Designing a nanobody against a bacterial HTH cro/C1-type domain-containing protein

The target, an HTH cro/C1-type domain-containing protein: MSVPQSASPAGPPLGEQLRHWRRVRRISQLELASAAGSTPRYVSFIESGRAQPSRQMIGRLARALDVPLRERNVLLLAGGYAPAYTAEPLDSPSWTA

The starting nanobody, numbered sequentially along the chain: QVQLQESGGGLVQAGGSLRLSCAASGTISSINSMGWYRQAPGKEREFVATILGGGRALYADSVKGRFTISRDNAKNTVYLQMNSLKPEDTAVYYCAVNKDPDKPEYYWGQGTQVTVSS

All structures and binding changes described here are computed predictions, not laboratory measurements.

Step 1. With the starting nanobody as the baseline, changing Tyr106 to Phe in CDR3 raises predicted affinity. The tyrosine hydrogen-bonds to the target's Ser28 and packs against Ser28 and Leu30. Phenylalanine gives up the hydrogen bond, keeps both packing contacts and also reaches Glu31, while the binder's Pro101 slips off Ser28. A hydroxyl has to shed water to enter an interface, and this one may not repay that cost. The Phe106 design becomes the template, the best design so far, on which the next change is made.

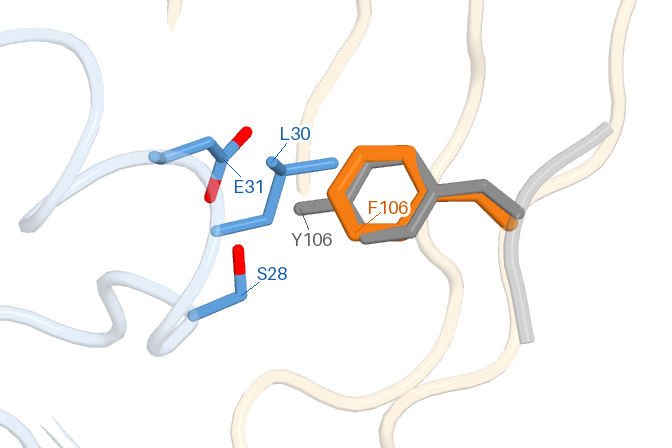
Tyr106 to Phe beside the target's Ser28, Leu30 and Glu31, with the old side chain gray, the new one orange and target residues blue. Dashes in these pictures mark polar contacts in a single prediction; a bond that most other predictions lack is treated as absent in the text.

Step 2. After Ala57 to Thr in CDR2, together with Pro101 to Tyr and Phe106 to Trp in CDR3, the modelled interface is plausibly much less stable. In the template, Ala57 has no consistent contact with the target. Pro101 hydrogen-bonds through its backbone to the target's Arg22 and lies against Arg26 and Ile27, and Phe106 covers Ser28, Leu30 and Glu31. The variant cannot be placed reliably on the target, so there are no new contacts to read and no way to divide the loss among the three changes. The template stays.

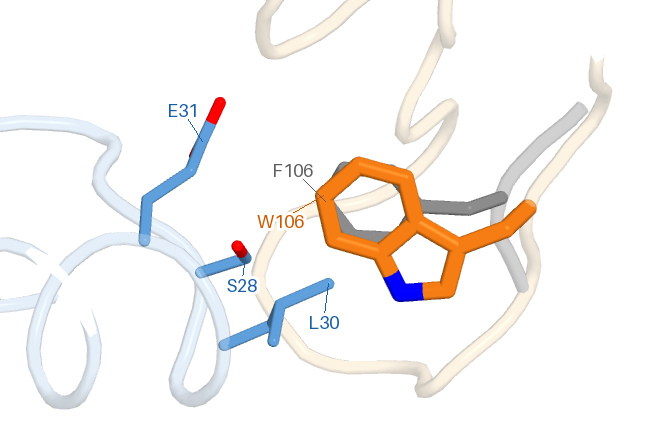
Phe106 to Trp, overlaid on the template's pose, with the target's Ser28, Leu30 and Glu31.

Step 3. For this binder, Arg56 to Lys in CDR2 is predicted to hinder binding. The arginine donates a hydrogen bond to the backbone of the target's Ala64 and rests against Asp66. Lysine trades both contacts for a salt bridge to Asp66. Positive charge alone is apparently not enough here, perhaps because arginine's broad, flat guanidinium group can pack and hydrogen-bond in ways a small amino group cannot. Arg56 is kept.

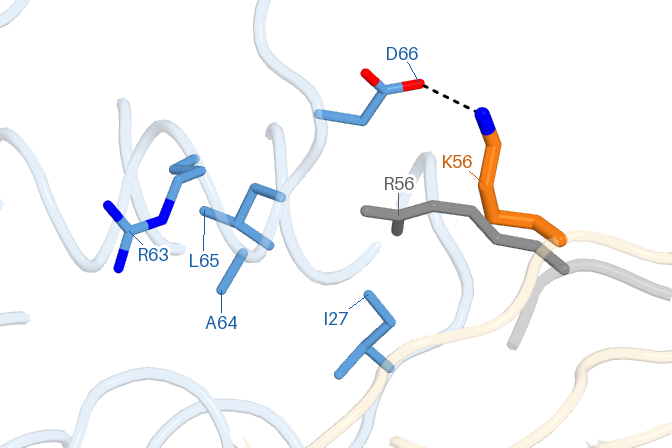
Arg56 to Lys, with the target's Ile27 and the stretch from Arg63 to Asp66.

Step 4. Relative to the template, Leu52 to Phe and Leu58 to Arg in CDR2, with Pro101 to Val in CDR3, lower predicted affinity sharply. All three original residues touch the target's Ile27, with Leu58 also reaching Ala35 and Pro101 also engaging Arg22 and Arg26. The variant has no dependable binding pose. Reshaping three sides of one hydrophobic contact, and putting a charge into it, may be too much, though no single change can be blamed. None is carried forward.

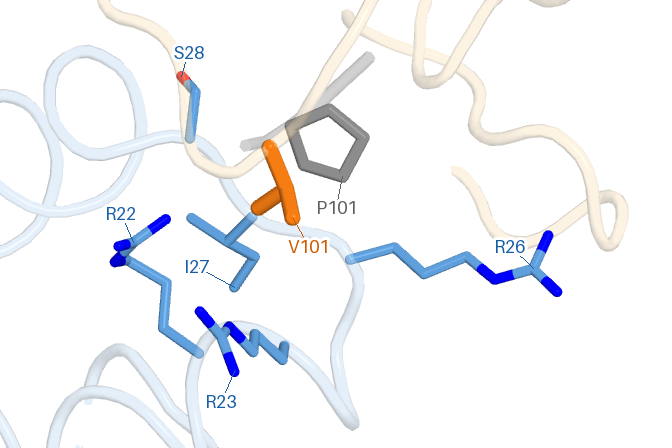
Pro101 to Val, with the target's Arg22, Arg23, Arg26, Ile27 and Ser28.

Step 5. With Asn32 to Gln in CDR1, and Asp102 to Tyr and Phe106 to Asn in CDR3, the computed interface is likely to be far less stable. Asn32 packs on the target's Arg26 and hydrogen-bonds to both its backbone and its side chain. Asp102 forms salt bridges with Arg22 and Arg23, and Phe106 supplies the ring over Leu30. The variant lengthens the first residue, neutralizes the second and makes the third small and polar. Any of these could matter, and its position on the target is too uncertain to tell which. The template is unchanged.

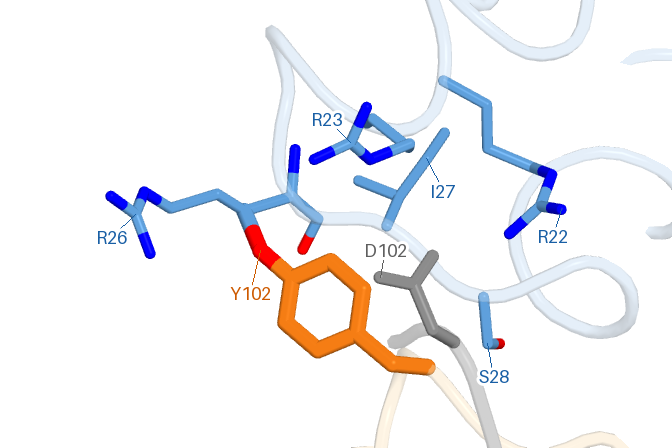
Asp102 to Tyr near the target's Arg22, Arg23 and Arg26.

Step 6. Changing Arg56 to Gly is expected to hinder binding severely. Glycine has no side chain to bond to the backbone of the target's Ala64 or to lean on Asp66, and it may also loosen CDR2. No convincing complex emerges. Taken with the milder loss for lysine, this suggests that a long, basic side chain is useful here and that arginine does the job better, so it stays.

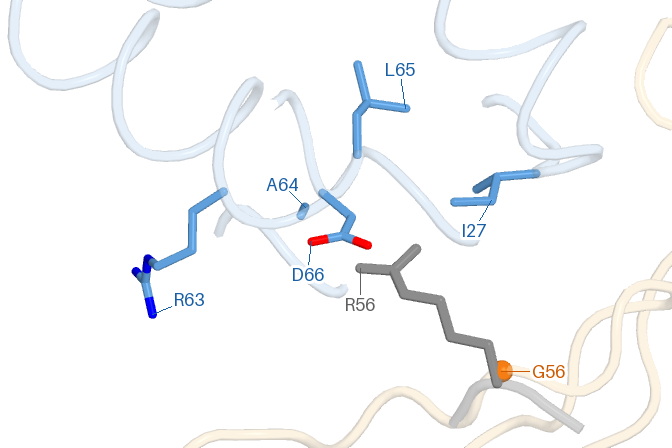
Arg56 to Gly, overlaid on the template's pose, near the target's Ala64 and Asp66.

Step 7. Against the template, Leu52 to Arg in CDR2, with Lys99 to Leu and Pro101 to Tyr in CDR3, raises predicted affinity. Leu52 touches only the target's Ile27. Arginine keeps that contact, packs on Arg26, hydrogen-bonds to the Arg26 backbone and forms a salt bridge with Glu31. Tyr101 retains proline's contacts with Arg26 and Ile27 and also lies against Arg22 and Arg23, a setting that generally suits an aromatic ring, although the backbone hydrogen bond to Arg22 is not seen in this model. Lys99 only grazes Arg26, and leucine makes no lasting contact, but removing a positive charge near so many arginines may help.

Elsewhere, the binder's Arg56 exchanges its earlier contacts for packing on the target's Arg25 and a salt bridge to Asp66. The binder's Asp61 pairs with Arg63, and Asn32 stops packing on Arg26. The gain belongs to the three changes as a group, and all enter the template. Evidently Tyr101, also present in step 2, can be accommodated in this company.

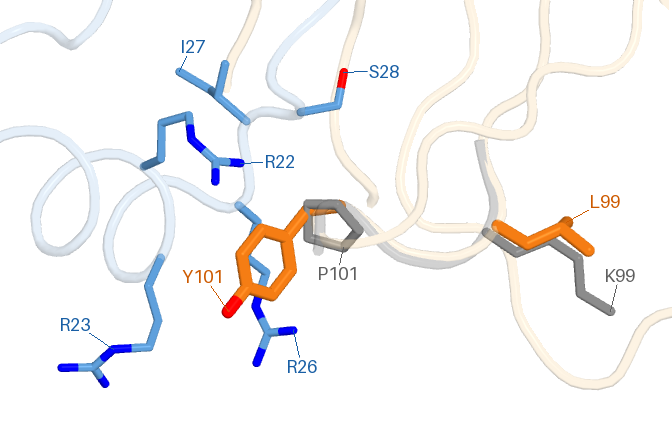
Pro101 to Tyr and Lys99 to Leu, with the target's Arg22, Arg23, Arg26, Ile27 and Ser28.

Step 8. The modelled interface after Thr50 to Asn in CDR2 is plausibly less stable. Both residues hydrogen-bond to the target's Glu31, but only threonine also packs against it. The neighbours shift too. The binder's Arg52 loses its salt bridge to Glu31 and moves its backbone hydrogen bond from Arg26 to Arg25, while Leu58 leaves Ile27 for Ala64. The compact, branched threonine seems to help hold this cluster in register, and it remains in the template.

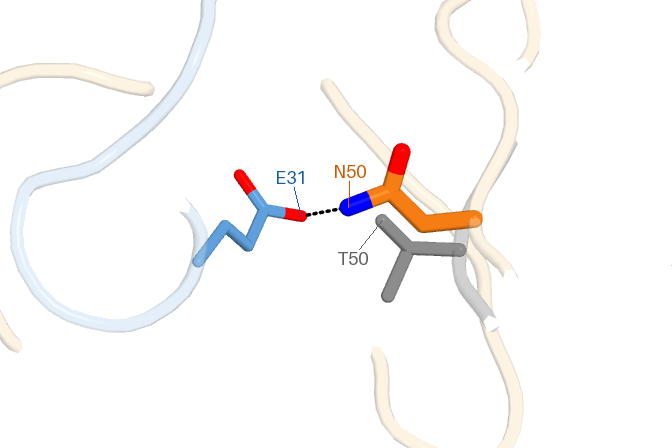
Thr50 to Asn beside the target's Glu31.

Step 9. In this binder, Arg52 to Glu is predicted to hinder binding greatly. Glutamate packs on the target's Arg26 and forms a salt bridge with it, but gives up the bond to the Arg26 backbone, the contact with Ile27 and the salt bridge to Glu31. The binder's Leu58 also moves from Ile27 to Ala35, and Tyr101 stops packing on Arg22. An acid looks attractive for an arginine-rich target, but this position also faces Glu31, which probably repels it. Arg52 is retained.

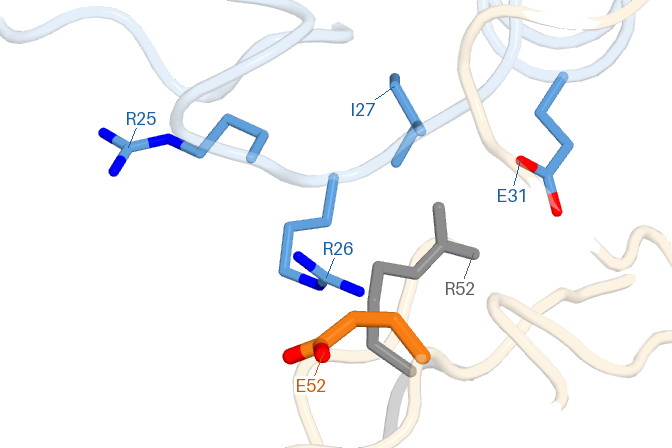
Arg52 to Glu, with the target's Arg25, Arg26, Ile27 and Glu31.

Step 10. Compared with the template, Thr50 to Leu, Tyr101 to Ile and Asp102 to Trp together lower computed affinity by a wide margin. Leucine cannot make Thr50's hydrogen bond to the target's Glu31. Isoleucine lacks the ring that spans Arg22, Arg23, Arg26 and Ile27, and tryptophan cannot replace Asp102's salt bridges, now to Arg19 and Arg22. The variant finds no well-defined pose, so these are only candidate explanations, and all three changes are dropped.

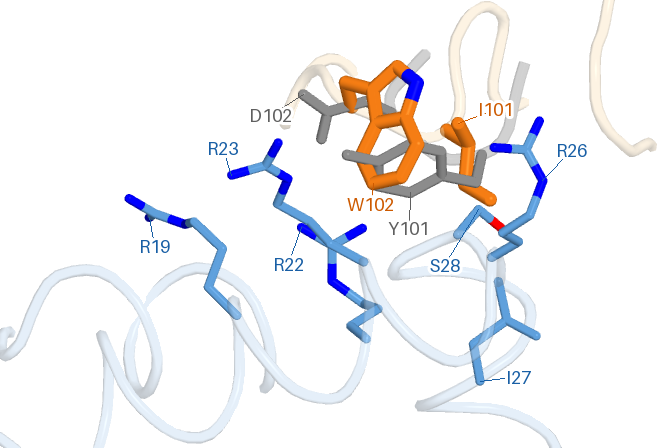
Tyr101 to Ile and Asp102 to Trp, with the target's Arg19, Arg22, Arg23, Arg26 and Ile27.

Step 11. After Phe106 to Trp alone, the predicted interface is plausibly more stable. Tryptophan keeps the packing on the target's Leu30 and Glu31 but no longer touches Ser28, and the binder's Arg52 loses its hydrogen bond to the Arg26 backbone. The contacts do not explain the gain, though the larger ring may cover Leu30 more fully. This change was also part of step 2, which shows how little a combined result says about each member. Trp106 joins the template.

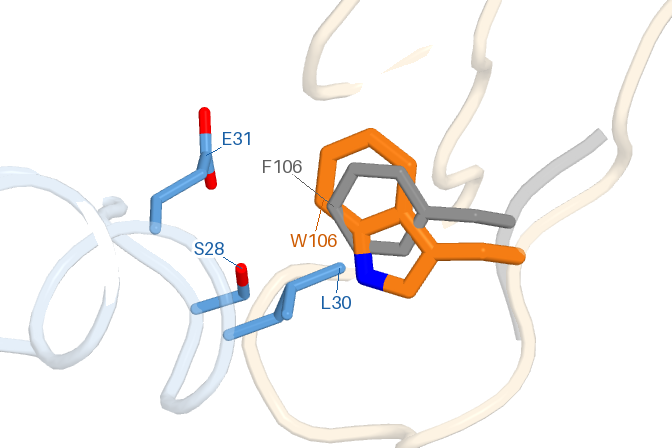
Phe106 to Trp, with the target's Ser28, Leu30 and Glu31.

Step 12. Returning Trp106 to Tyr is expected to hinder binding substantially. Tyrosine restores the hydrogen bond to the target's Ser28 and stays on Leu30, but loses Glu31. The binder's Arg52 regains its bond to the Arg26 backbone, while framework Tyr37 loses one to Ser34. As in step 1, a ring that reaches both Leu30 and Glu31 fares better than one that bonds to Ser28, suggesting that coverage matters more here. Trp106 stays.

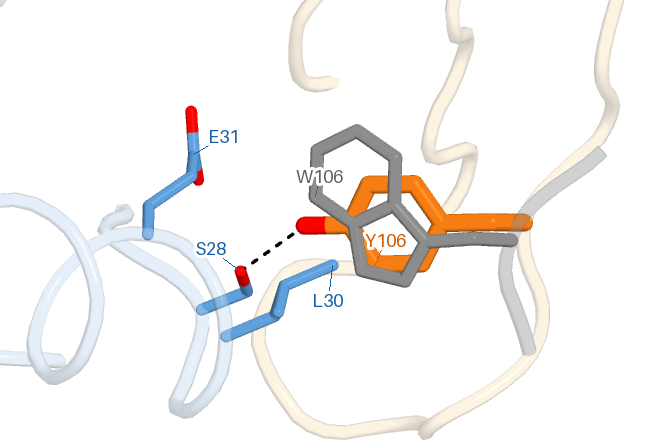
Trp106 to Tyr, with the target's Ser28, Leu30 and Glu31.

Step 13. With the template as the baseline, Leu58 to Phe lowers predicted affinity steeply. Leucine fits against the target's Ile27 and Glu31, whereas phenylalanine keeps Ile27 but touches Ala64 in place of Glu31. The binder's Phe47 comes away from Ala35, and Arg56 from Arg25. The rigid ring is probably too bulky for this space and displaces its neighbours, so leucine is kept.

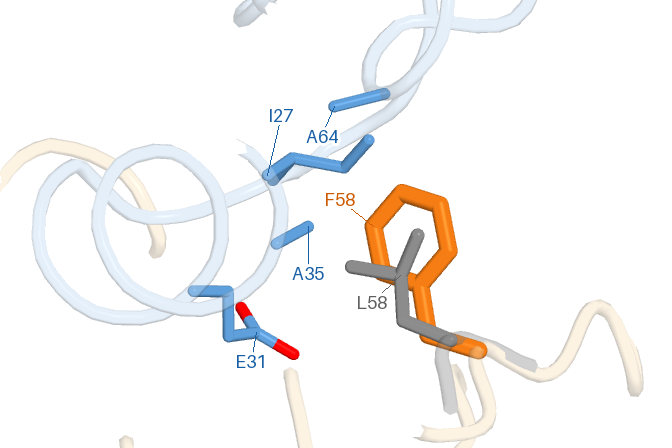
Leu58 to Phe among the target's Ile27, Glu31, Ala35 and Ala64.

Step 14. Following Asn32 to Ala, the modelled interface is plausibly far less stable. Asparagine hydrogen-bonds to the backbone of the target's Arg26, while alanine makes no regular contact, and nothing else is seen to change. That bond seems to be an important anchor, perhaps all the more because the binder's Arg52 no longer bonds to the same backbone. The template keeps Asn32.

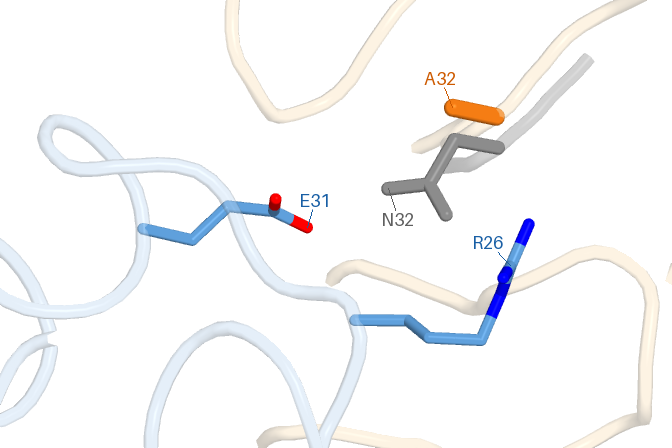
Asn32 to Ala, with the target's Arg26 and Glu31.

Step 15. For this nanobody, Leu58 to Tyr is predicted to hinder binding markedly. Tyrosine holds on to the target's Ile27 but loses Glu31, and its hydroxyl finds no partner on the target. The binder's Phe47 again parts from Ala35, and Arg52 loses its packing on Ile27. Both aromatic replacements disturb the surrounding contacts, which points to a limit on size or shape. Leu58 remains.

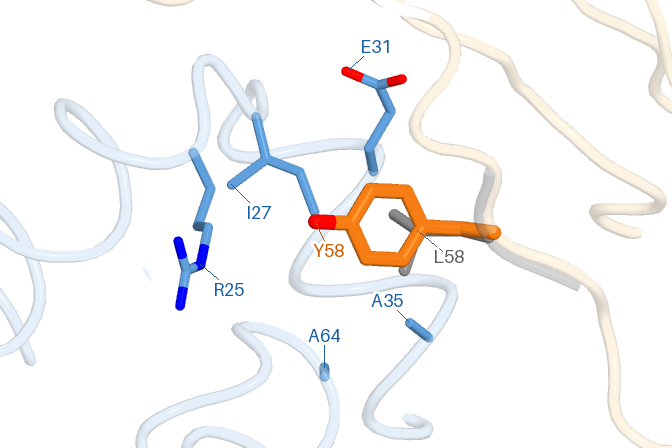
Leu58 to Tyr, with the target's Arg25, Ile27, Glu31, Ala35 and Ala64.

Step 16. Set against the template, Asn32 to Phe, Leu58 to Glu and, in CDR3, Asn98 to Leu bring a large fall in predicted affinity. Phenylalanine cannot supply Asn32's bond to the backbone of the target's Arg26, and glutamate would put a negative charge against Ile27 and Glu31. Asn98 only brushes Ser28. No trustworthy pose is obtained. The first two changes are reasonable suspects given steps 13 to 15, but their effects cannot be separated, and the template stands.

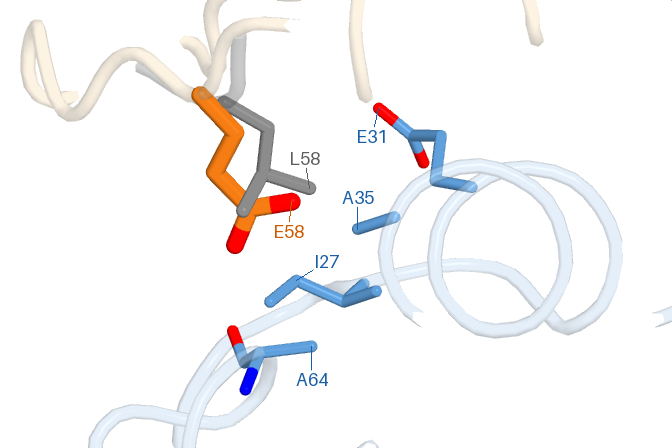
Leu58 to Glu, overlaid on the template's pose, with the target's Ile27, Glu31, Ala35 and Ala64.

The best design is the one from step 11, which differs from the start by Leu52 to Arg, Lys99 to Leu, Pro101 to Tyr and Tyr106 to Trp. Its interface is modelled with confidence, and it is predicted to bind far better than the starting nanobody.

Its sequence is: QVQLQESGGGLVQAGGSLRLSCAASGTISSINSMGWYRQAPGKEREFVATIRGGGRALYADSVKGRFTISRDNAKNTVYLQMNSLKPEDTAVYYCAVNLDYDKPEWYWGQGTQVTVSS

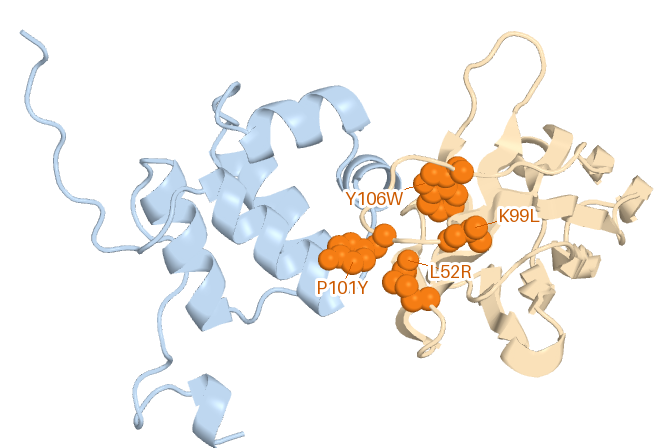
The whole final complex, with the target pale blue, the binder pale orange and the side chains that differ from the start as orange spheres.

The predictions favor a binder that grips the target's loop at Arg26 and Ile27 and the helices on either side. Around the target's Glu31, they favor small hydrogen-bonding residues at binder positions 33 and 50, with threonine preferred to asparagine at 50, and an arginine at 52 that pairs with the acid while packing on the loop. The Arg26 backbone calls for a short polar partner such as Asn32, and Ile27 for a moderately sized aliphatic one such as Leu58.

On the target's Leu30, the predictions favor a large aromatic at binder position 106, with tryptophan ahead of phenylalanine and tyrosine last. Framework Tyr37, Phe47 and Trp108, never varied, extend the cover over Leu30, Ser34 and Ala35. Arg56 suits the edge between the target's Arg25 and Asp66. Tyr101 lies across Arg22, Arg23, Arg26 and Ile27 and, in the final model, bonds to Arg22 through its backbone, although its benefit was never tested alone.

The changes to avoid, by these predictions, are an acid at binder position 52, an aromatic ring at 58, a shorter side chain at 56 and removal of the hydrogen-bonding group at 32. A new hydrogen bond or salt bridge is not favored when it costs the packing around the target's Ile27 and Glu31.